# Designing a nanobody against a bacterial MmcQ/YjbR family DNA-binding protein

Target sequence: MLGFLCSLEKVGSSKSLIHPTMPKKVDQLARVRKICFSLPEVTEVGAWGAPTFRIRSKMFAMYREDHHGDGRLGLWLKSTFDQQEALLEFDPIRFFKPAYVGPRGWIGLHLDKNSDEEVSFHVKEAYKLIAPRKLLEKFNI

Starting nanobody, numbered sequentially rather than by an antibody scheme: QVQLVETGGGLVQPGGSLRLSCTASGFIVDIGIGTWYRQAPGKQRELVAVILAVKDRKNYTDSVRGRFTISRDNTKNMVYLQMNSLKPEDTAVYYCNVNGADSWGQGTQVTVSS

The two are predicted to dock like this:
Amino acid sequence: MLGFLCSLEKVGSSKSLIHPTMPKKVDQLARVRKICFSLPEVTEVGAWGAPTFRIRSKMFAMYREDHHGDGRLGLWLKSTFDQQEALLEFDPIRFFKPAYVGPRGWIGLHLDKNSDEEVSFHVKEAYKLIAPRKLLEKFNI
Amino acid sequence: QVQLVETGGGLVQPGGSLRLSCTASGFIVDIGIGTWYRQAPGKQRELVAVILAVKDRKNYTDSVRGRFTISRDNTKNMVYLQMNSLKPEDTAVYYCNVNGADSWGQGTQVTVSS
């Protein structure tokens, strides 16, 4: 509402009563969904209070709104112990070891520290670890 | 299955250079993540360098930063480690990995002797 800059006597009212234009916060879950659903046969299933992304019932990604230590949104991704070691050792700004699944070789990715290209790359790598070989060949993934 | 073969090691004097090659074969689409490790006698295997295909991002352990360069060639399914200004402390068997494969090659011996 603008006309009321200050007092309401002249221009309607409005300023702070008008819905202000705020910088749009990135909807990280929508971002993750767009990336995950670009891959064949991906489904989303709620588990442990979080969206999980799967192919043929096998989970390769979990979206976590609350992760320890920095108040940032994270995406937990299926990985390998060697990849986990390399990413954690050399890029701790972008990656972390997630709770529960980290001891099983998963990696966490800080969503606000990774571009769409980077998130898409790591989601695809996680997908490739569990997707059937014939499916990967069919879609040239 | 991915098979990994490391080549290019040898005996070199301090200050010398070597170029290691890692050939990946078998079931592989491309190299998304390439790594080099090394293991000196009596020590645990340590991570030396990593390259990610996305944005060609590279990083190194501190003791080799500025002296070693990791690179990759997807058309040949190869990862390389250019090793310059070699020191006796670099003496080790060097191993590569591609895409986090759970198989390992025989490694290639690098010996830097004074």

All structures and binding effects described here come from computation, not from measurement.

## 1. V29L and A53S

The starting nanobody is the first template. Its Val29, in CDR1, grazes target Ile141, and its Ala53, in CDR2, rests against target Phe121. Substituting both is computed to be unfavorable, so the template stays.

Neither new residue holds a steady target contact. Binder Leu52 gains target Asp91, but binder Phe27 and Trp104 lose target Arg133 and Asp82, respectively. A polar serine may suit the Phe121 ring poorly, although the two effects cannot be separated.

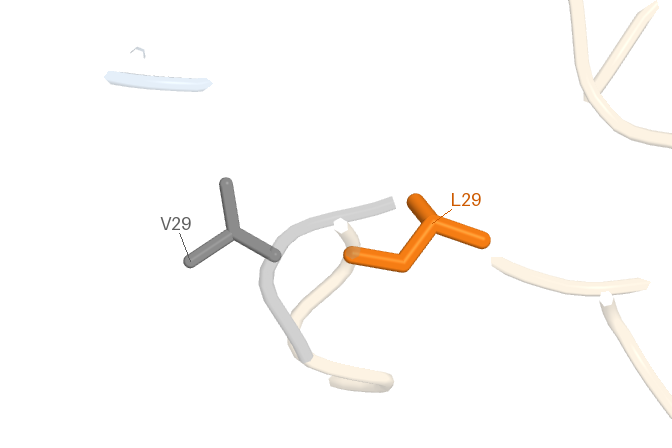
V29L, with the old binder laid onto the new pose, the old side chain gray and the new one orange; target residues, otherwise blue, are too distant to appear. Only one of the repeated predictions is pictured each time, with dashes for its possible hydrogen bonds; only those that persist from model to model count as bonds in the text.

## 2. G100K

Gly100, in CDR3, lightly touches target Thr80 and Gln83. Lysine here is computed to be strongly unfavorable and is dropped.

No reliable pose emerges. A long, charged side chain may be hard to accommodate where glycine needs almost no room.

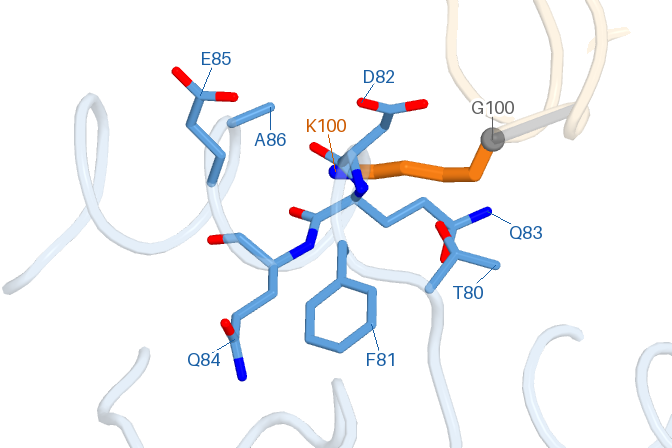
G100K laid onto the template's pose, beside target residues Thr80 through Ala86.

## 3. V54D

In CDR2, Val54 lies against target Glu117, Glu118 and Phe121. The aspartate variant is computed to be very unfavorable, and valine stays.

The complex cannot be modelled with confidence. Aspartate probably repels the glutamates while depriving Phe121 of a nonpolar partner.

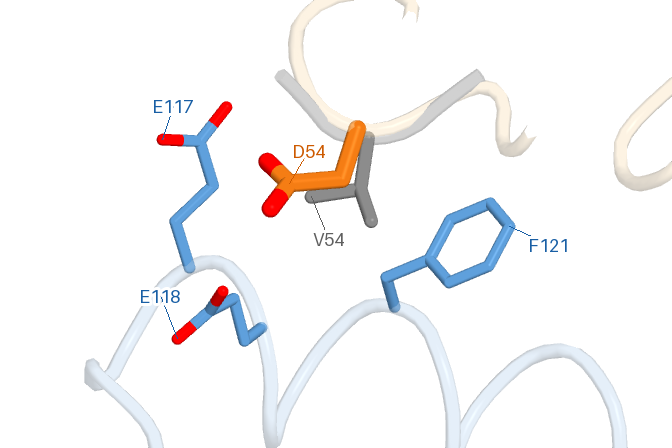
V54D laid onto the template's pose, with target Glu117, Glu118 and Phe121.

## 4. K55R

Lys55, also in CDR2, leans on target Glu117 and Glu118. Arginine keeps the positive charge. It is computed to be strongly unfavorable and is not retained.

Arg55 forms a salt bridge with Glu117 and still touches Glu118, so the contacts do not explain the result. A new salt bridge is no guarantee of better predicted binding.

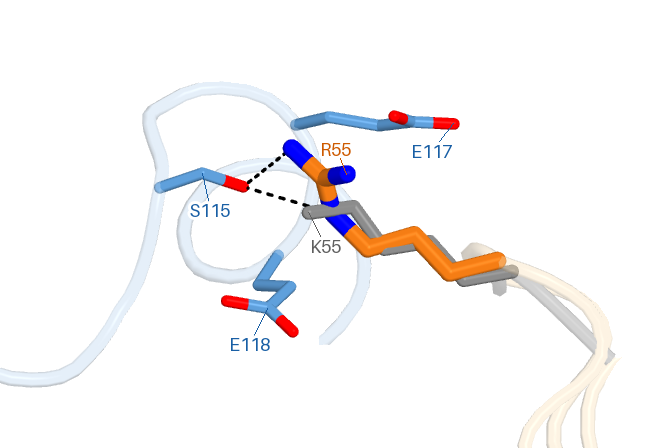
K55R with target Ser115, Glu117 and Glu118.

## 5. D30R

Asp30, in CDR1, makes a salt bridge with target Lys128. Reversing its charge is computed to be highly unfavorable, leaving the template unchanged.

The variant has no dependable pose. The likely cause is that an attractive pair becomes two neighboring positive charges.

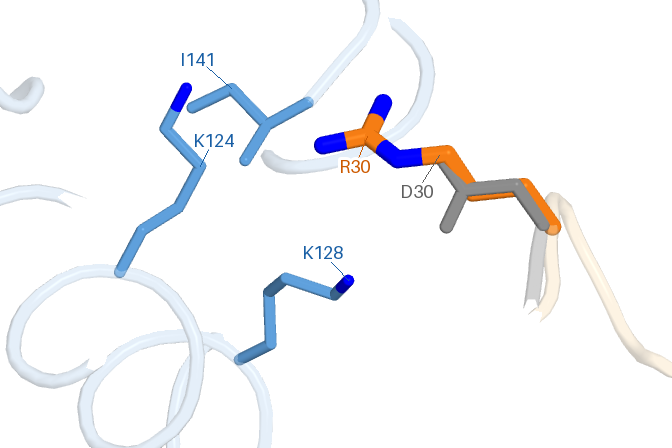
D30R laid onto the template's pose, with target Lys124, Lys128 and Ile141.

## 6. V54K

This substitution puts a positive charge where binder Val54 meets target Glu117, Glu118 and Phe121. It is computed to be unfavorable by a wide margin and is discarded.

The binder cannot be placed confidently. Since both charges fare badly here, the position probably depends on nonpolar packing against the ring and the glutamates' methylene groups.

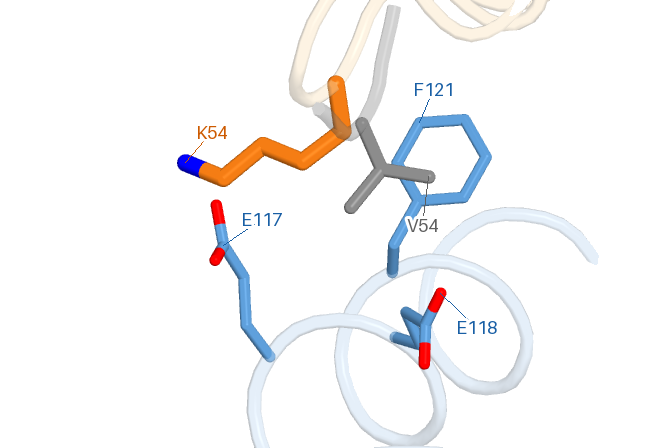
V54K laid onto the template's pose, with target Glu117, Glu118 and Phe121.

## 7. V54I

Isoleucine adds a carbon to binder Val54, at the same patch of target Glu117, Glu118 and Phe121. The substitution is computed to be favorable, and this variant becomes the template.

Ile54 keeps those partners. Binder Leu52 now reaches Phe121, and binder Lys55 gains a salt bridge with Glu117 while losing its packing against Glu118. A slightly larger side chain, still nonpolar and beta-branched, seems to fill the site better.

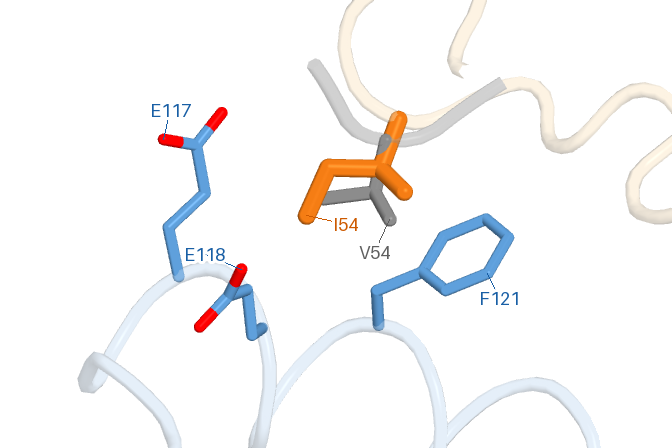
V54I with target Glu117, Glu118 and Phe121.

## 8. G32V

Gly32, in CDR1, makes only glancing contact with target Phe121, Glu125 and Lys128. Valine is computed to be unfavorable, so glycine remains.

Val32 does pack against Phe121 and Glu125, but binder Phe27 loses target Leu136 and Glu137, and binder Val29 loses target Ile141. Added bulk or reduced backbone freedom may displace the rest of the loop.

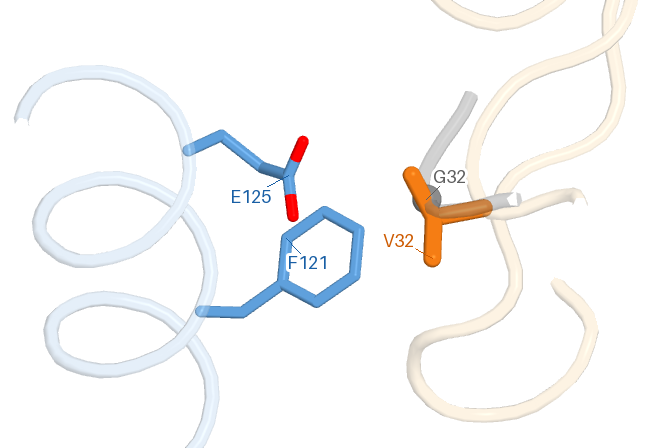
G32V with target Phe121 and Glu125.

## 9. V50F

Val50, in CDR2, sits against target Ala86 and Phe90. The phenylalanine variant is computed to be strongly unfavorable and is set aside.

No trustworthy pose is found. Nonpolar chemistry suits this helix face, so the ring is probably just too large.

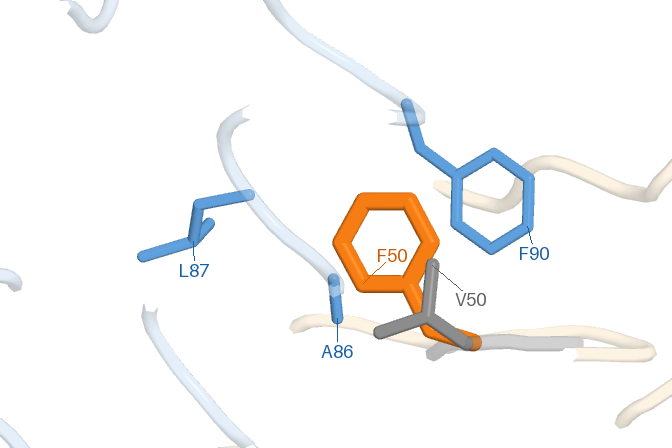
V50F with target Ala86, Leu87 and Phe90.

## 10. V50I and G100N

Binder Val50 contacts target Ala86 and Phe90, while binder Gly100 brushes target Thr80 and Gln83. Together the substitutions are computed to be favorable, and both join V54I in the template.

Ile50 keeps valine's partners, Asn100 only skims target Leu129, and the backbone of binder Asn99 loses its hydrogen bond to Gln83. Isoleucine may fill a space too tight for phenylalanine, but neither substitution is tested alone, so neither can take the credit.

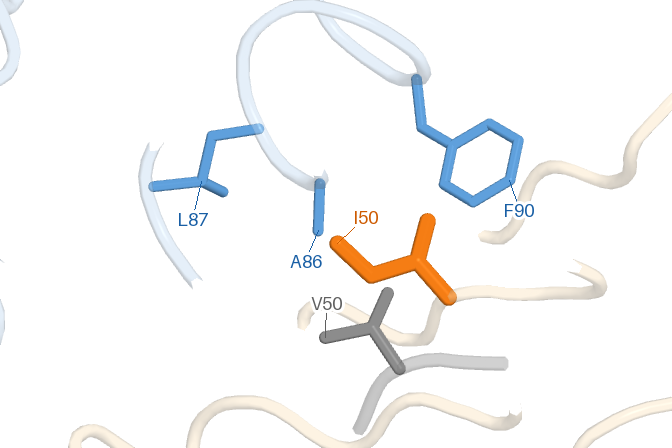
V50I with target Ala86, Leu87 and Phe90.

## 11. L52K

Leu52, in CDR2, rests on target Leu87. Lysine in its place is computed to be very unfavorable, and the template keeps leucine.

The pose becomes uncertain. A plausible reason is the cost of partly burying a charge against a nonpolar side chain.

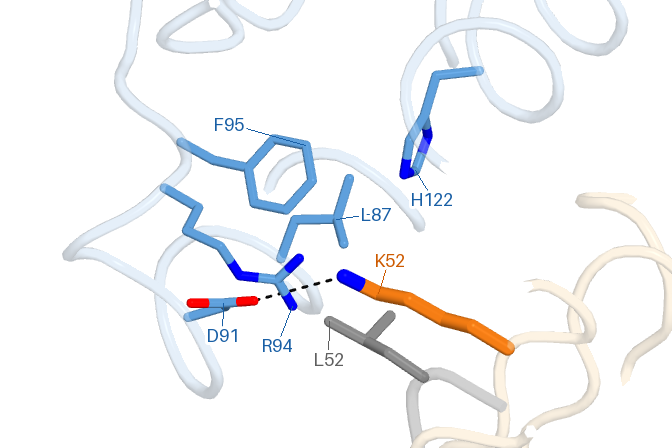
L52K with target Leu87, Asp91, Arg94, Phe95 and His122.

## 12. I33E

Ile33, in CDR1, packs against target Gln83 and Phe121. Glutamate is computed to be highly unfavorable and is not carried forward.

Glu33 forms a hydrogen bond with Gln83 and still touches Phe121. However, binder Ile50, Leu52 and Ile54 lose target Ala86, Leu87 and Phe121, respectively. The charge appears to loosen the hydrophobic center of the interface, at a cost the hydrogen bond cannot repay.

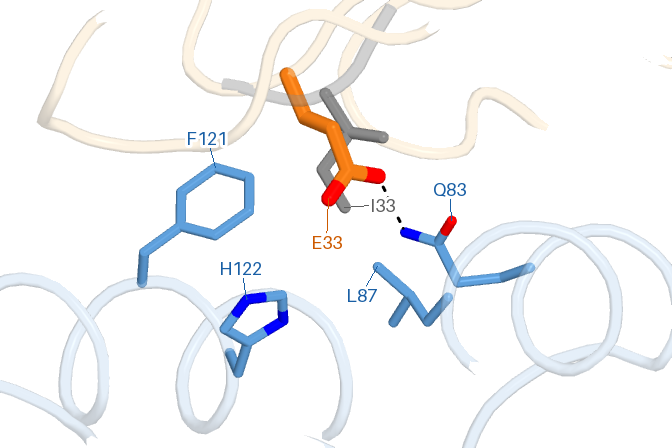
I33E with target Gln83, Leu87, Phe121 and His122.

## 13. V29K

In the current template, Val29 of CDR1 has no lasting contact with the target. Lysine is computed to be favorable and enters the template.

Lys29 lies against Asn140 and Ile141 at the end of the target chain. Its length probably lets it reach them, and no salt bridge is seen. Leucine holds no such contact in variant 1, though that variant also carries A53S.

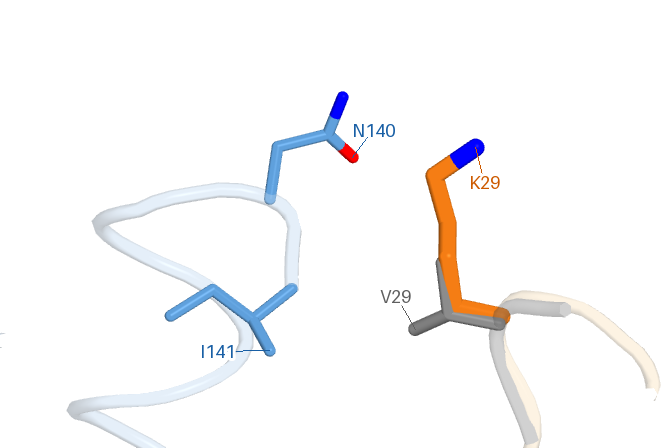
V29K with target Asn140 and Ile141, the old binder laid onto the new pose.

## 14. F27L and N99M

Phe27, in CDR1, lies on target Arg133, Leu136 and Glu137. Asn99, in CDR3, grazes target Gln83, Glu125, Lys128 and Leu129. The double substitution is computed to be about neutral, and the template stands.

Leu27 has no steady contact, whereas Met99 packs against target Ser79, Gln83, Glu125 and Leu129. The backbone of binder Gly26 gains a hydrogen bond to Arg133, and binder Ile28 meets Arg133 and Leu136. Gains and losses may cancel.

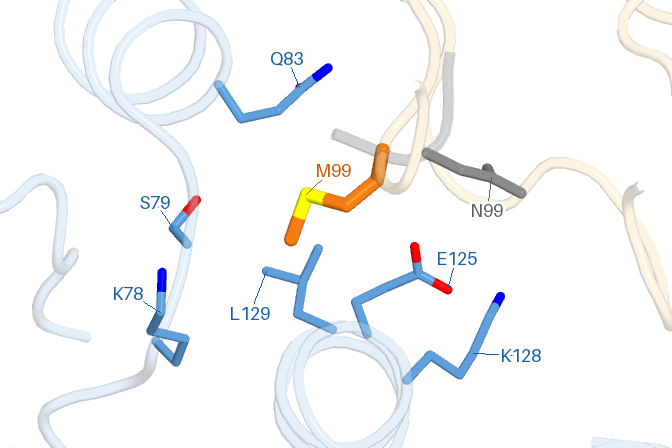
N99M with target Lys78, Ser79, Gln83, Glu125, Lys128 and Leu129.

## 15. N59Q

Asn59, in CDR2, packs against target Phe90 and forms a hydrogen bond with its backbone. Lengthening it to glutamine is computed to be unfavorable, so asparagine is kept.

Gln59 retains the packing but loses the hydrogen bond. The extra methylene probably carries the amide out of position.

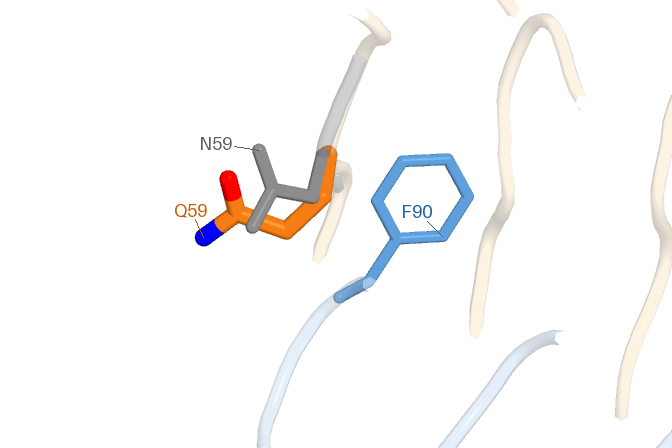
N59Q with target Phe90.

## 16. G32Y and I54L

Binder Gly32 lightly touches target Phe121 and Glu125, and binder Ile54 sits against target Glu117, Glu118 and Phe121. This pair is computed to be strongly unfavorable, and neither substitution is kept.

No convincing pose results. Variant 8 suggests that tyrosine crowds position 32, but leucine's different branching could also contribute.

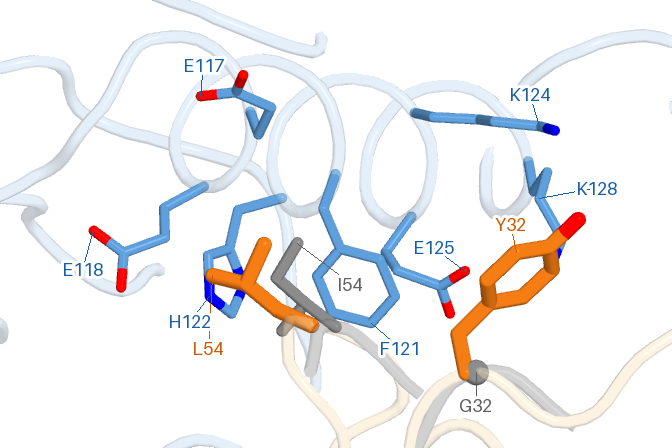
G32Y and I54L laid onto the template's pose, with target residues including Glu117, Glu118, Phe121 and Glu125.

## What the target wants from a binder

The best design is variant 13, which carries V29K, V50I, V54I and G100N. It is computed to be far more favorable than the start, and its interface is predicted with confidence.

Final sequence: QVQLVETGGGLVQPGGSLRLSCTASGFIKDIGIGTWYRQAPGKQRELVAIILAIKDRKNYTDSVRGRFTISRDNTKNMVYLQMNSLKPEDTAVYYCNVNNADSWGQGTQVTVSS

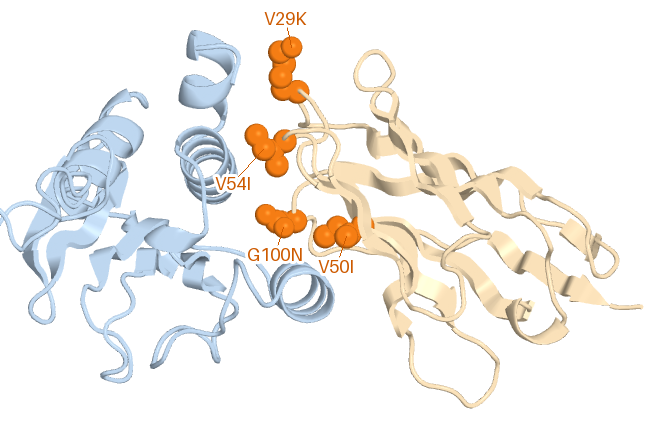
The final complex, with the target pale blue, the binder pale orange and the side chains that differ from the start as orange spheres.

The predictions favor a nonpolar center of modestly sized side chains. Binder Ile33, Leu52, Ala53 and Ile54 gather around target Phe121, with isoleucine preferred to valine at 54. Binder Ile50 and framework Leu47 cover target Ala86 and Phe90.

Around that center, they favor well-matched polar groups on the binder: an acidic residue at 30 for target Lys128, asparagine at 59 for the backbone of target Phe90, lysine rather than arginine at 55, and lysine at 29 to reach the target's tail. Binder Arg57 forms a salt bridge with target Glu118, and framework Tyr37 and Trp104 meet target Asp82, but these positions, like 47, are untested.

The predictions argue against charge at binder positions 33, 52 and 54, even with acidic target residues nearby. They also disfavor phenylalanine at 50, arginine at 30, lysine at 100 and bulk in place of Gly32. On this target, they favor small adjustments of fit that leave the neighboring contacts largely intact.